# Reading the interface of a minibinder, mutation by mutation

Our starting design is a helical minibinder of 89 residues. It rests mainly its fourth and fifth helices against its target, a sequence from a gammaproteobacterial amino acid adenylation domain protein.

Target: MSNDKAILPSEIEKNIISIWRTVLNNPKVSIQENFFDAGGNSLLMSKVYREIKNKMESPISIVDLFQYPTVQMLSKRISEIHAGKSSSKK

Starting design: MKLKLVLEYIRAEDSDADRLVELFIQFMEELGPLSERAREAVRSMASDPDFRELLRALKDLFRKGDYRLARRIITEFYRGVLEEVEAEQ

Predicted structure:
């Protein structure tokens, strides 16, 4: 069953990196770069959180952004939540 | 972070956002000084449901003893508020 393929890590990465580049005003941020090392801060992170919730229907916690501070890590977390694998028992 | 402040934070009611915000500011002030503009910026966040969610989650981190993540959150907010104040000048 492939009906959950609309939210793959690579597609989530594209959406998140676009949000980060806009919020940070930095087109060179990479998916492996830590948000706070790339010029981010907690206030900008709150903007990112709101954009993610508004655009991606992802039920992430704001704490997830601090725990998974790269696009790559956060994208993987969001993909897991959206697919329902991590929320079934754990 | 001072244990007494952590205990006051855990004991505060989850619904008392103003109290939790004032304690959060006190945690930030353990890292360095905050101007009145910086403190007001944090207080204005008390009406934001996403920030209120963070305040509640911080309480759970303290209860679980995850002080490393709790301190990271407080540190990043301290830095962010300082940067926001500088950007407005």
């Amino acid at each position: 069953m492939s009906n959950d393929k609309a939210i793959l890590p690579s597609e989530i990465e594209k959406n998140i990196i676009s949000i980060w580049r806009t919020v940070l005003n930095n087109p060179k941020v990479s998916i492996q770069e830590n948000f706070f090392d790339a010029g981010g801060n907690s206030l900008l992170m709150s903007k990112v959180y709101r954009e993610i919730k508004n655009k991606m229907e992802s039920p992430i916690s704001i704490v997830d952004l601090f725990q998974y501070p790269t696009v790559q890590m956060l994208s993987k977390r969001i993909s897991e939540i959206h697919a329902g694998k991590s929320s079934s028992k754990k | 972070m001072k244990l007494k402040l952590v205990l006051e934070y855990i004991r505060a009611e989850d619904s008392d956002a103003d109290r939790l915000v004032e304690l959060f500011i006190q945690f930030m002030e353990e890292l360095g000084p905050l101007s009145e503009r910086a403190r007001e910026a944090v207080r204005s966040m008390a009406s934001d449901p996403d920030f209120r969610e963070l305040l509640r989650a911080l309480k759970d981190l303290f209860r679980k003893g995850d002080y490393r993540l709790a301190r990271r959150i407080i540190t990043e907010f301290y830095r962010g508020v300082l940067e926001e104040v500088e950007a407005e000048q």

On binder helix 4, D50 forms a salt bridge with target K53, E53 hydrogen-bonds to target Y49, and L54 lies against target I62. On helix 5, L69, I73, E76 and F77 gather around target F66, while M45 of helix 3 meets target L43.

Nothing here is measured: structures and binding effects alike are computed predictions. Each mutant is made from, and compared with, the best design so far, called the template. Mutations are always in the binder.

## D50M and L54A

Should we expect the D50M/L54A mutant to keep, gain or lose binding?

Prediction: It likely keeps it, and the template stays.

M50 trades the salt bridge to target K53 for packing against target Y49 and R50, and the smaller A54 still reaches target I62. Gains and losses may cancel.

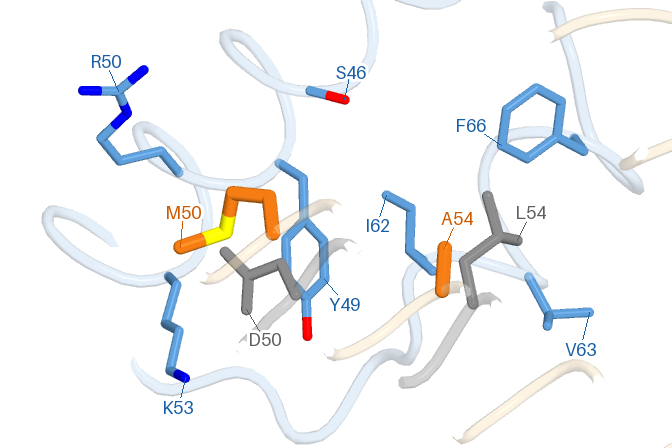
D50M and L54A near target Y49, R50, K53 and I62, with old side chains gray, new ones orange and target residues blue. These views use one predicted model apiece and draw its polar contacts as dashes; the description keeps to bonds found in a majority of the models.

## E53F and L54I

Are E53F and L54I together deleterious to binding?

Prediction: Yes, deleterious.

The mutant cannot be placed reliably, so we have no new contacts to read. Phenylalanine cannot reproduce glutamate's hydrogen bond to target Y49, and isoleucine may fit target I62 differently, but both explanations are conjecture.

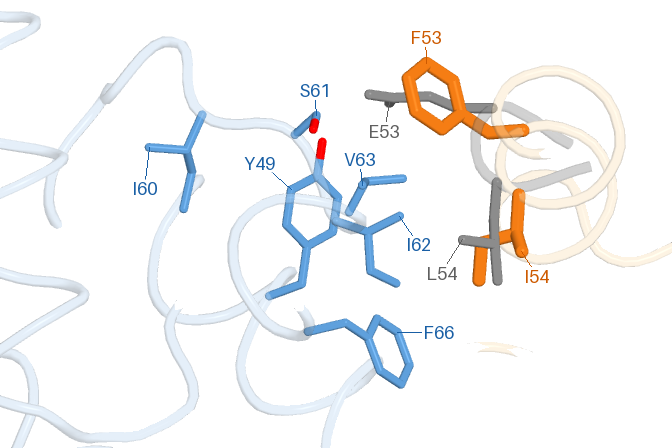
E53F and L54I with target Y49, I62 and F66.

## M45L and D50V

Suppose M45L and D50V are present. Does this become a poorer binder?

Prediction: No, a better one, and it becomes the template.

L45 meets target L43 as methionine does. V50 gives up the salt bridge but nestles among target S46, Y49, R50 and I62, and binder D48 gains a salt bridge to target R50. A compact hydrophobic group plausibly suits this patch, since even tyrosine and arginine offer nonpolar surface. We cannot separate the two mutations' contributions.

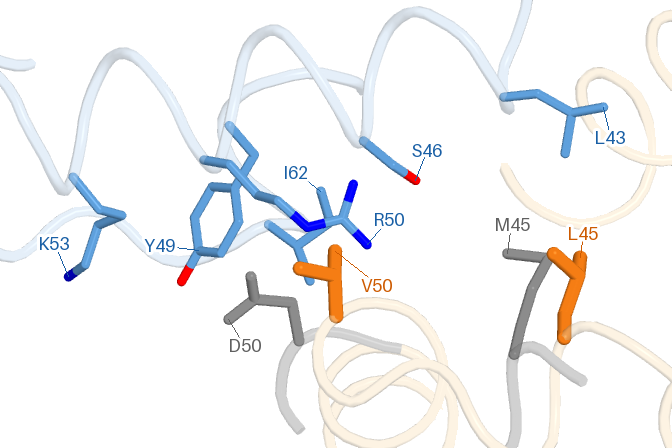
D50V and M45L among target L43, S46, Y49, R50 and I62.

## A57S and E84I

Do A57S and E84I favour or disfavour binding?

Prediction: They do neither, and are not carried forward.

Alanine at 57 grazes target V63, and serine only grazes target I62 and V63. I84 leans on target L43 just as glutamate does, suggesting that this contact needs no charge.

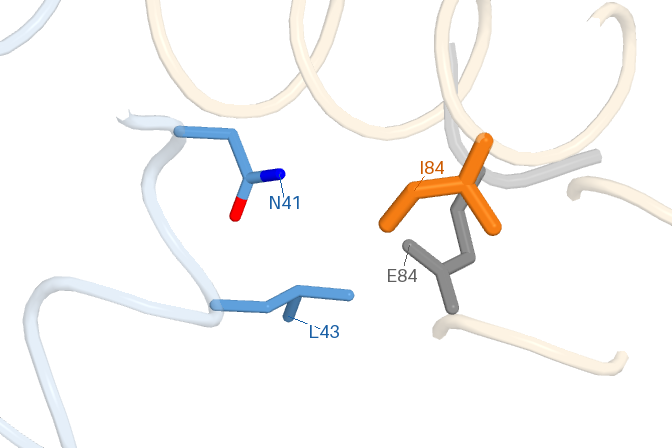
E84I beside target N41 and L43.

## L69N and R72L

Would L69N with R72L help or hurt the interaction?

Prediction: Hurt, and badly.

Binder L69 spans target V63, F66 and Q67, whereas polar N69 retains only Q67. L72 touches target F66 but lacks arginine's hydrogen bond to that residue's backbone. Either the lost hydrophobic cover or the lost bond could be costly.

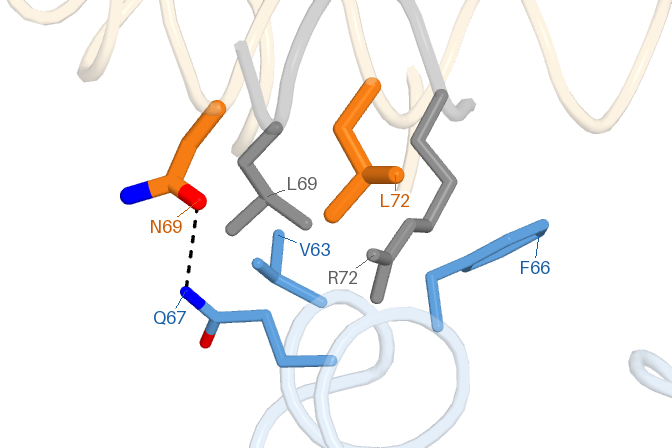
L69N and R72L near target V63, F66 and Q67.

## V50Y and A57Y

Would we regret ordering V50Y with A57Y?

Prediction: Probably; binding gets far worse.

No dependable bound arrangement emerges. Valine fits among target S46, Y49, R50 and I62, and alanine sits close to target V63, so two bulky rings may crowd helix 4 off the surface.

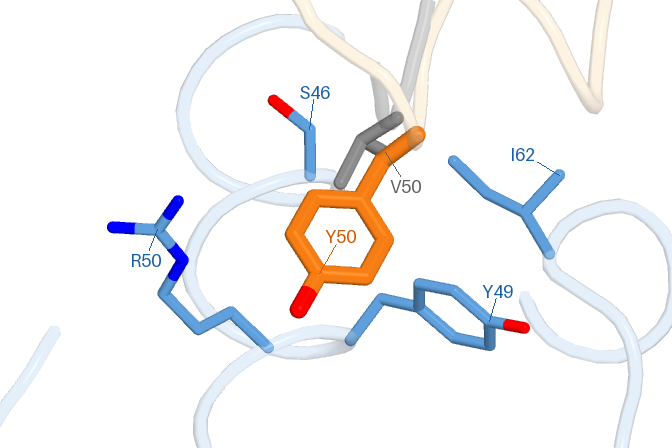
V50Y with target S46, Y49, R50 and I62.

## L45Y and E76D

Is the L45Y/E76D mutant expected to keep, gain or lose binding?

Prediction: It is likely to lose binding.

Y45 still meets target L43. Binder E76 contacts target F36 and F66 and makes a backbone hydrogen bond to target S42, but D76 retains only F36. Binder L69 also loses target V63. Aspartate's shorter reach may matter, or the larger tyrosine may shift the binder.

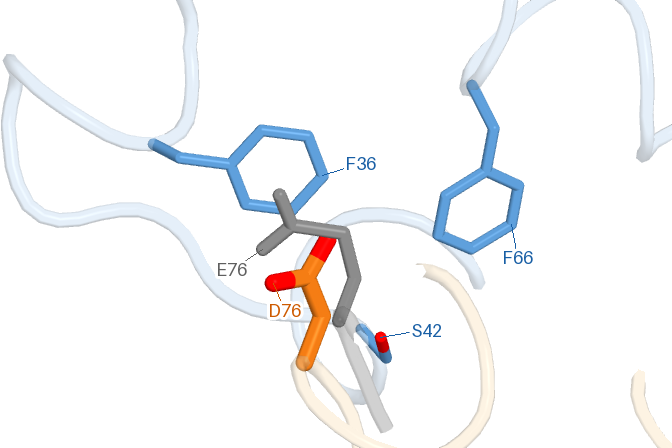
E76D beside target F36, S42 and F66.

## V50N and L69I

Is V50N with L69I deleterious to binding?

Prediction: Yes, the pair weakens it.

Of valine's target partners, N50 keeps only Y49. I69 holds target Q67 but lets go of V63 and F66. Isoleucine is as greasy as leucine but branches nearer the backbone, so shape may count at 69, as polarity may at 50.

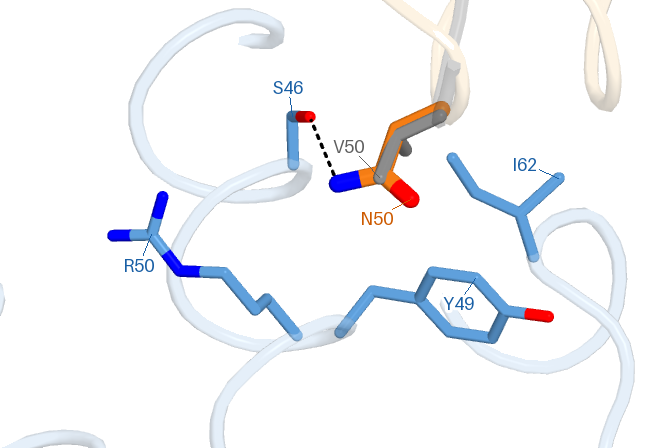
V50N near target S46, Y49, R50 and I62.

## A57L and L61Y

Suppose we introduce A57L and L61Y. Is the binder poorer for it?

Prediction: Yes, poorer.

L57 presses on target V63, which alanine merely brushes, and Y61 keeps leucine's contact with that same valine. Binder E53, however, stops packing against target Y49. Extra bulk around one small target residue may displace the helix.

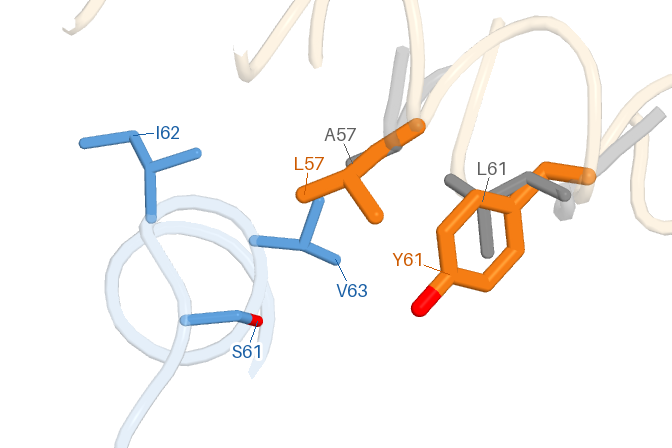
A57L and L61Y near target S61, I62 and V63.

## D48L and L54M

Does D48L with L54M favour or disfavour binding?

Prediction: It disfavours binding.

M54 preserves leucine's contact with target I62. In the binder's loop, L48 forfeits the salt bridge to target R50 and finds no lasting replacement. The missing charge pair is a plausible cause, though methionine may contribute.

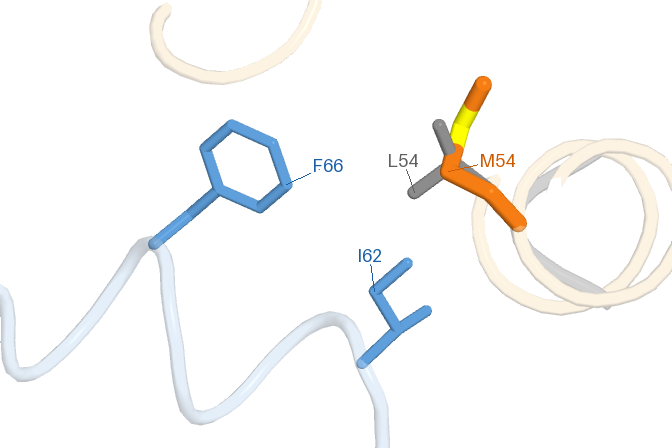
L54M beside target I62 and F66.

## F77H and E83N

Would F77H and E83N help or hurt the interaction?

Prediction: Neither, really, so the template stands.

Histidine's flat ring lies against target S42 and F66, as phenylalanine's does. N83 gives up only a glancing contact with target G40 and N41, which seems to matter little.

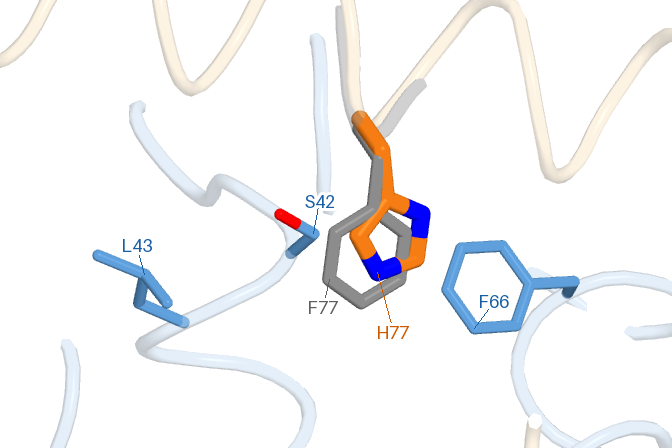
F77H near target S42, L43 and F66.

## E76R and F77Y

Is E76R with F77Y an order we would regret?

Prediction: No, binding improves greatly, and this mutant becomes the template.

The contacts do not explain why. Like their predecessors, R76 touches target F36 and F66 and makes a backbone hydrogen bond to target S42, while Y77 rests on target S42 and F66. The reversed charge, the added hydroxyl or both could be responsible.

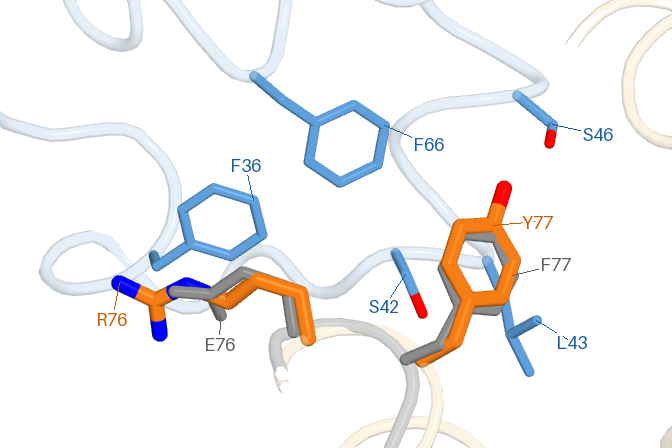
F77Y and E76R around target F36, S42 and F66.

## A38E and G80T

With A38E and G80T, do we expect binding to be kept, gained or lost?

Prediction: Likely gained, and both mutations join the template.

Position 38 has no lasting target contact before or after. Glycine at 80 only skims target N41, S42 and L43; threonine packs against all three and hydrogen-bonds to both the backbone and side chain of S42. Binder Y77 adds a backbone hydrogen bond to that serine, while L45 leaves target L43. Threonine's methyl and hydroxyl appear to suit this partly polar site, though an indirect effect of A38E remains possible.

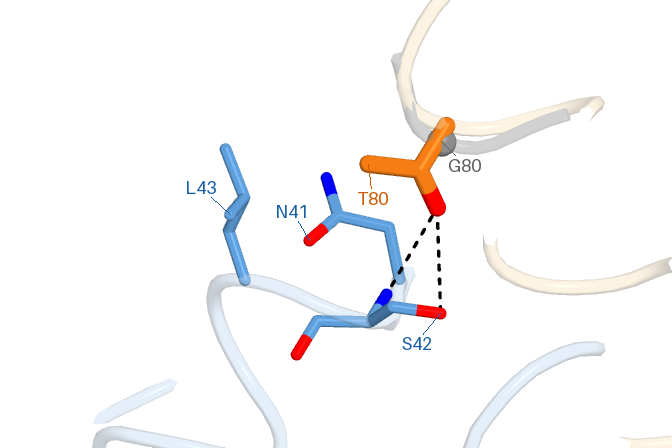
G80T beside target N41, S42 and L43.

## P49W and I73W

Are P49W and I73W deleterious to binding?

Prediction: Yes, severely so.

Unlike proline, W49 reaches target Y49, R50 and K53, and W73 retains isoleucine's target partners, V63 and F66. Binder L45 regains target L43, and E84 hydrogen-bonds to target N41. Yet binder V50, L61 and L69 lose target I62, V63 and Q67, respectively. The large rings may prise apart the central fit, which new contacts at the edges cannot repay.

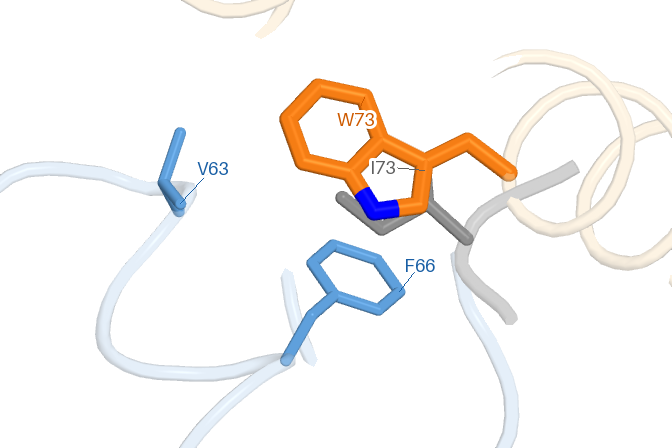
I73W near target V63 and F66.

## L54R and L61N

Suppose the binder carries L54R and L61N. Does it bind more poorly?

Prediction: Yes, far more poorly.

In the template these leucines cover target I62, F66 and V63. The mutant's placement is too uncertain to interpret, but burying charged and polar groups against this oily surface would presumably cost them their water without offering partners in return.

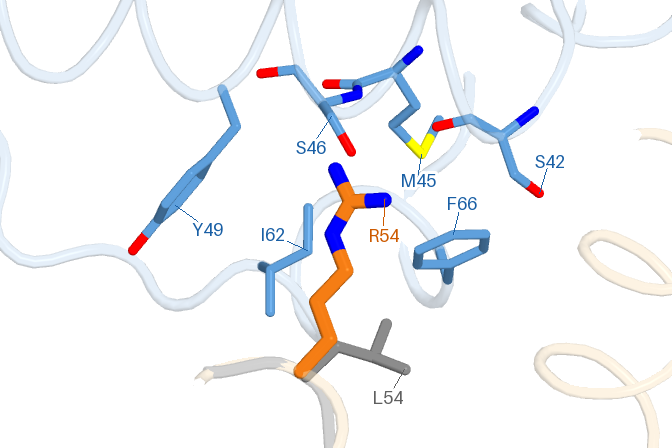
L54R, laid onto the template's pose, near target Y49, I62 and F66.

## R76T and Y77I

Do R76T and Y77I favour or disfavour binding?

Prediction: They disfavour it.

T76 still touches target F36 and F66, and I77 keeps F66, but both lose their backbone hydrogen bonds to target S42. Binder T80 loses its bonds and packing there too. New contacts from binder L45, D48 and T80 to target S42, S46 and F36, respectively, apparently cannot replace that network.

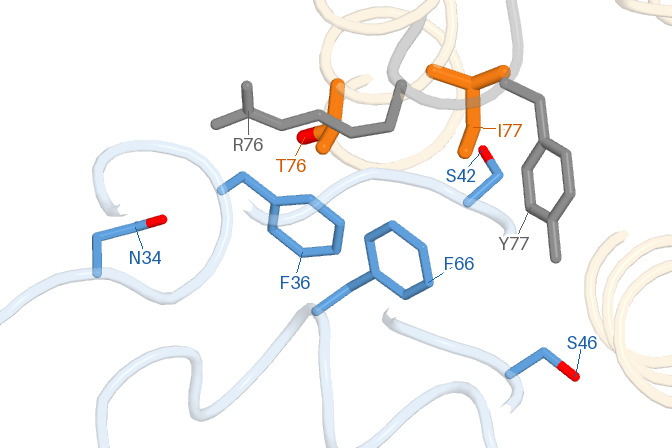
R76T and Y77I among target F36, S42 and F66.

## V50D and R76A

Would V50D with R76A help or hurt the interaction?

Prediction: Hurt.

D50 forms a salt bridge with target R50, but binder D48 loses its own, and valine's broad packing shrinks to target Y49. A76 still touches target F36 and F66, yet target S42 loses hydrogen bonds from the binder backbone at 76 and 77, along with T80's packing. We seem merely to relocate a salt bridge while loosening two patches.

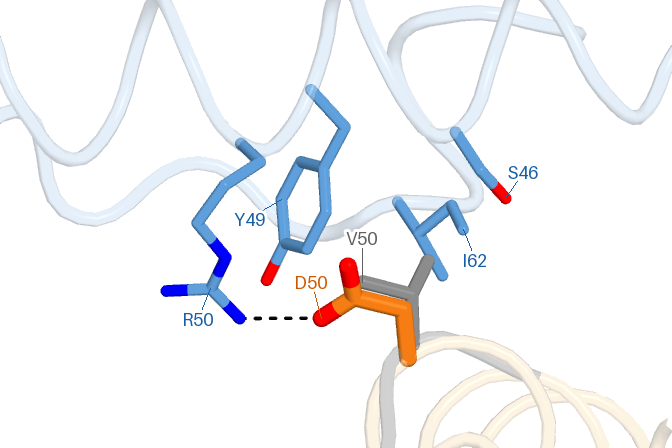
V50D near target S46, Y49, R50 and I62.

## L61F and Y77F

Would we regret ordering L61F with Y77F?

Prediction: Probably; binding gets much worse.

The contacts leave this unexplained. F61 still meets target V63, F77 keeps its packing on target S42 and F66 and its backbone hydrogen bond, and binder L45 regains target L43. Added bulk at 61 or the missing hydroxyl at 77 could be to blame.

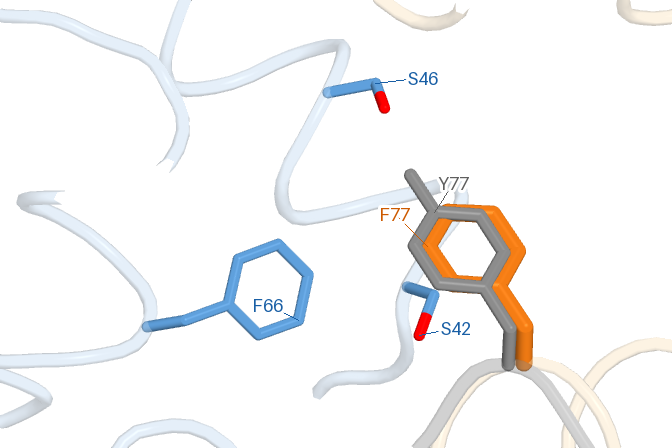
Y77F beside target S42, S46 and F66.

## What this target wants from a binder

The best design overall carries A38E, M45L, D50V, E76R, F77Y and G80T. It is predicted to bind far better than the start, with a confidently modelled interface.

Final design: MKLKLVLEYIRAEDSDADRLVELFIQFMEELGPLSEREREAVRSLASDPVFRELLRALKDLFRKGDYRLARRIITRYYRTVLEEVEAEQ

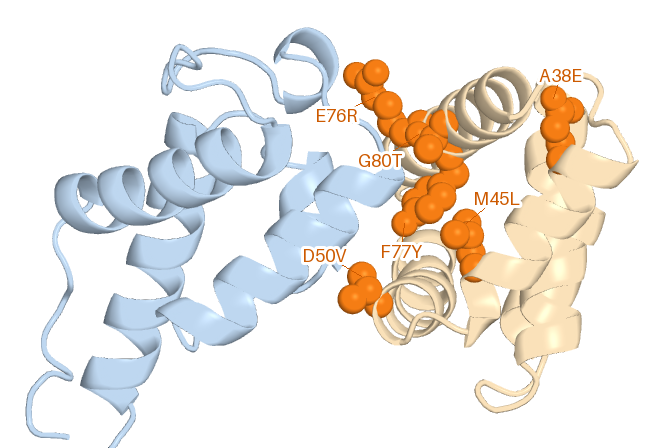
The final complex, with the target pale blue, the binder pale orange and side chains that differ from the start as orange spheres.

Because the mutations come in pairs, preferences at single positions are inferences. At the centre, the predictions favour medium-sized aliphatic side chains: binder L54, L61, L69 and I73 covering target I62, V63 and F66. Beside them, they favour compact V50 against target S46, Y49, R50 and I62. Polar links border this core, from binder D48 to target R50, E53 to target Y49, and R72 to the backbone of target F66.

Around target F36, S42 and F66, the predictions favour R76 paired with Y77, plus a small hydrogen-bonding threonine at 80. Binder positions 83 and 84 appear more forgiving.

They argue against crowding the interface with large rings at 49, 50, 57, 61 or 73, placing polar groups at 50, 54, 61 or 69, and shortening the side chain at 76. Above all, they favour a snug hydrophobic fit that leaves the hydrogen bonds around target S42 intact.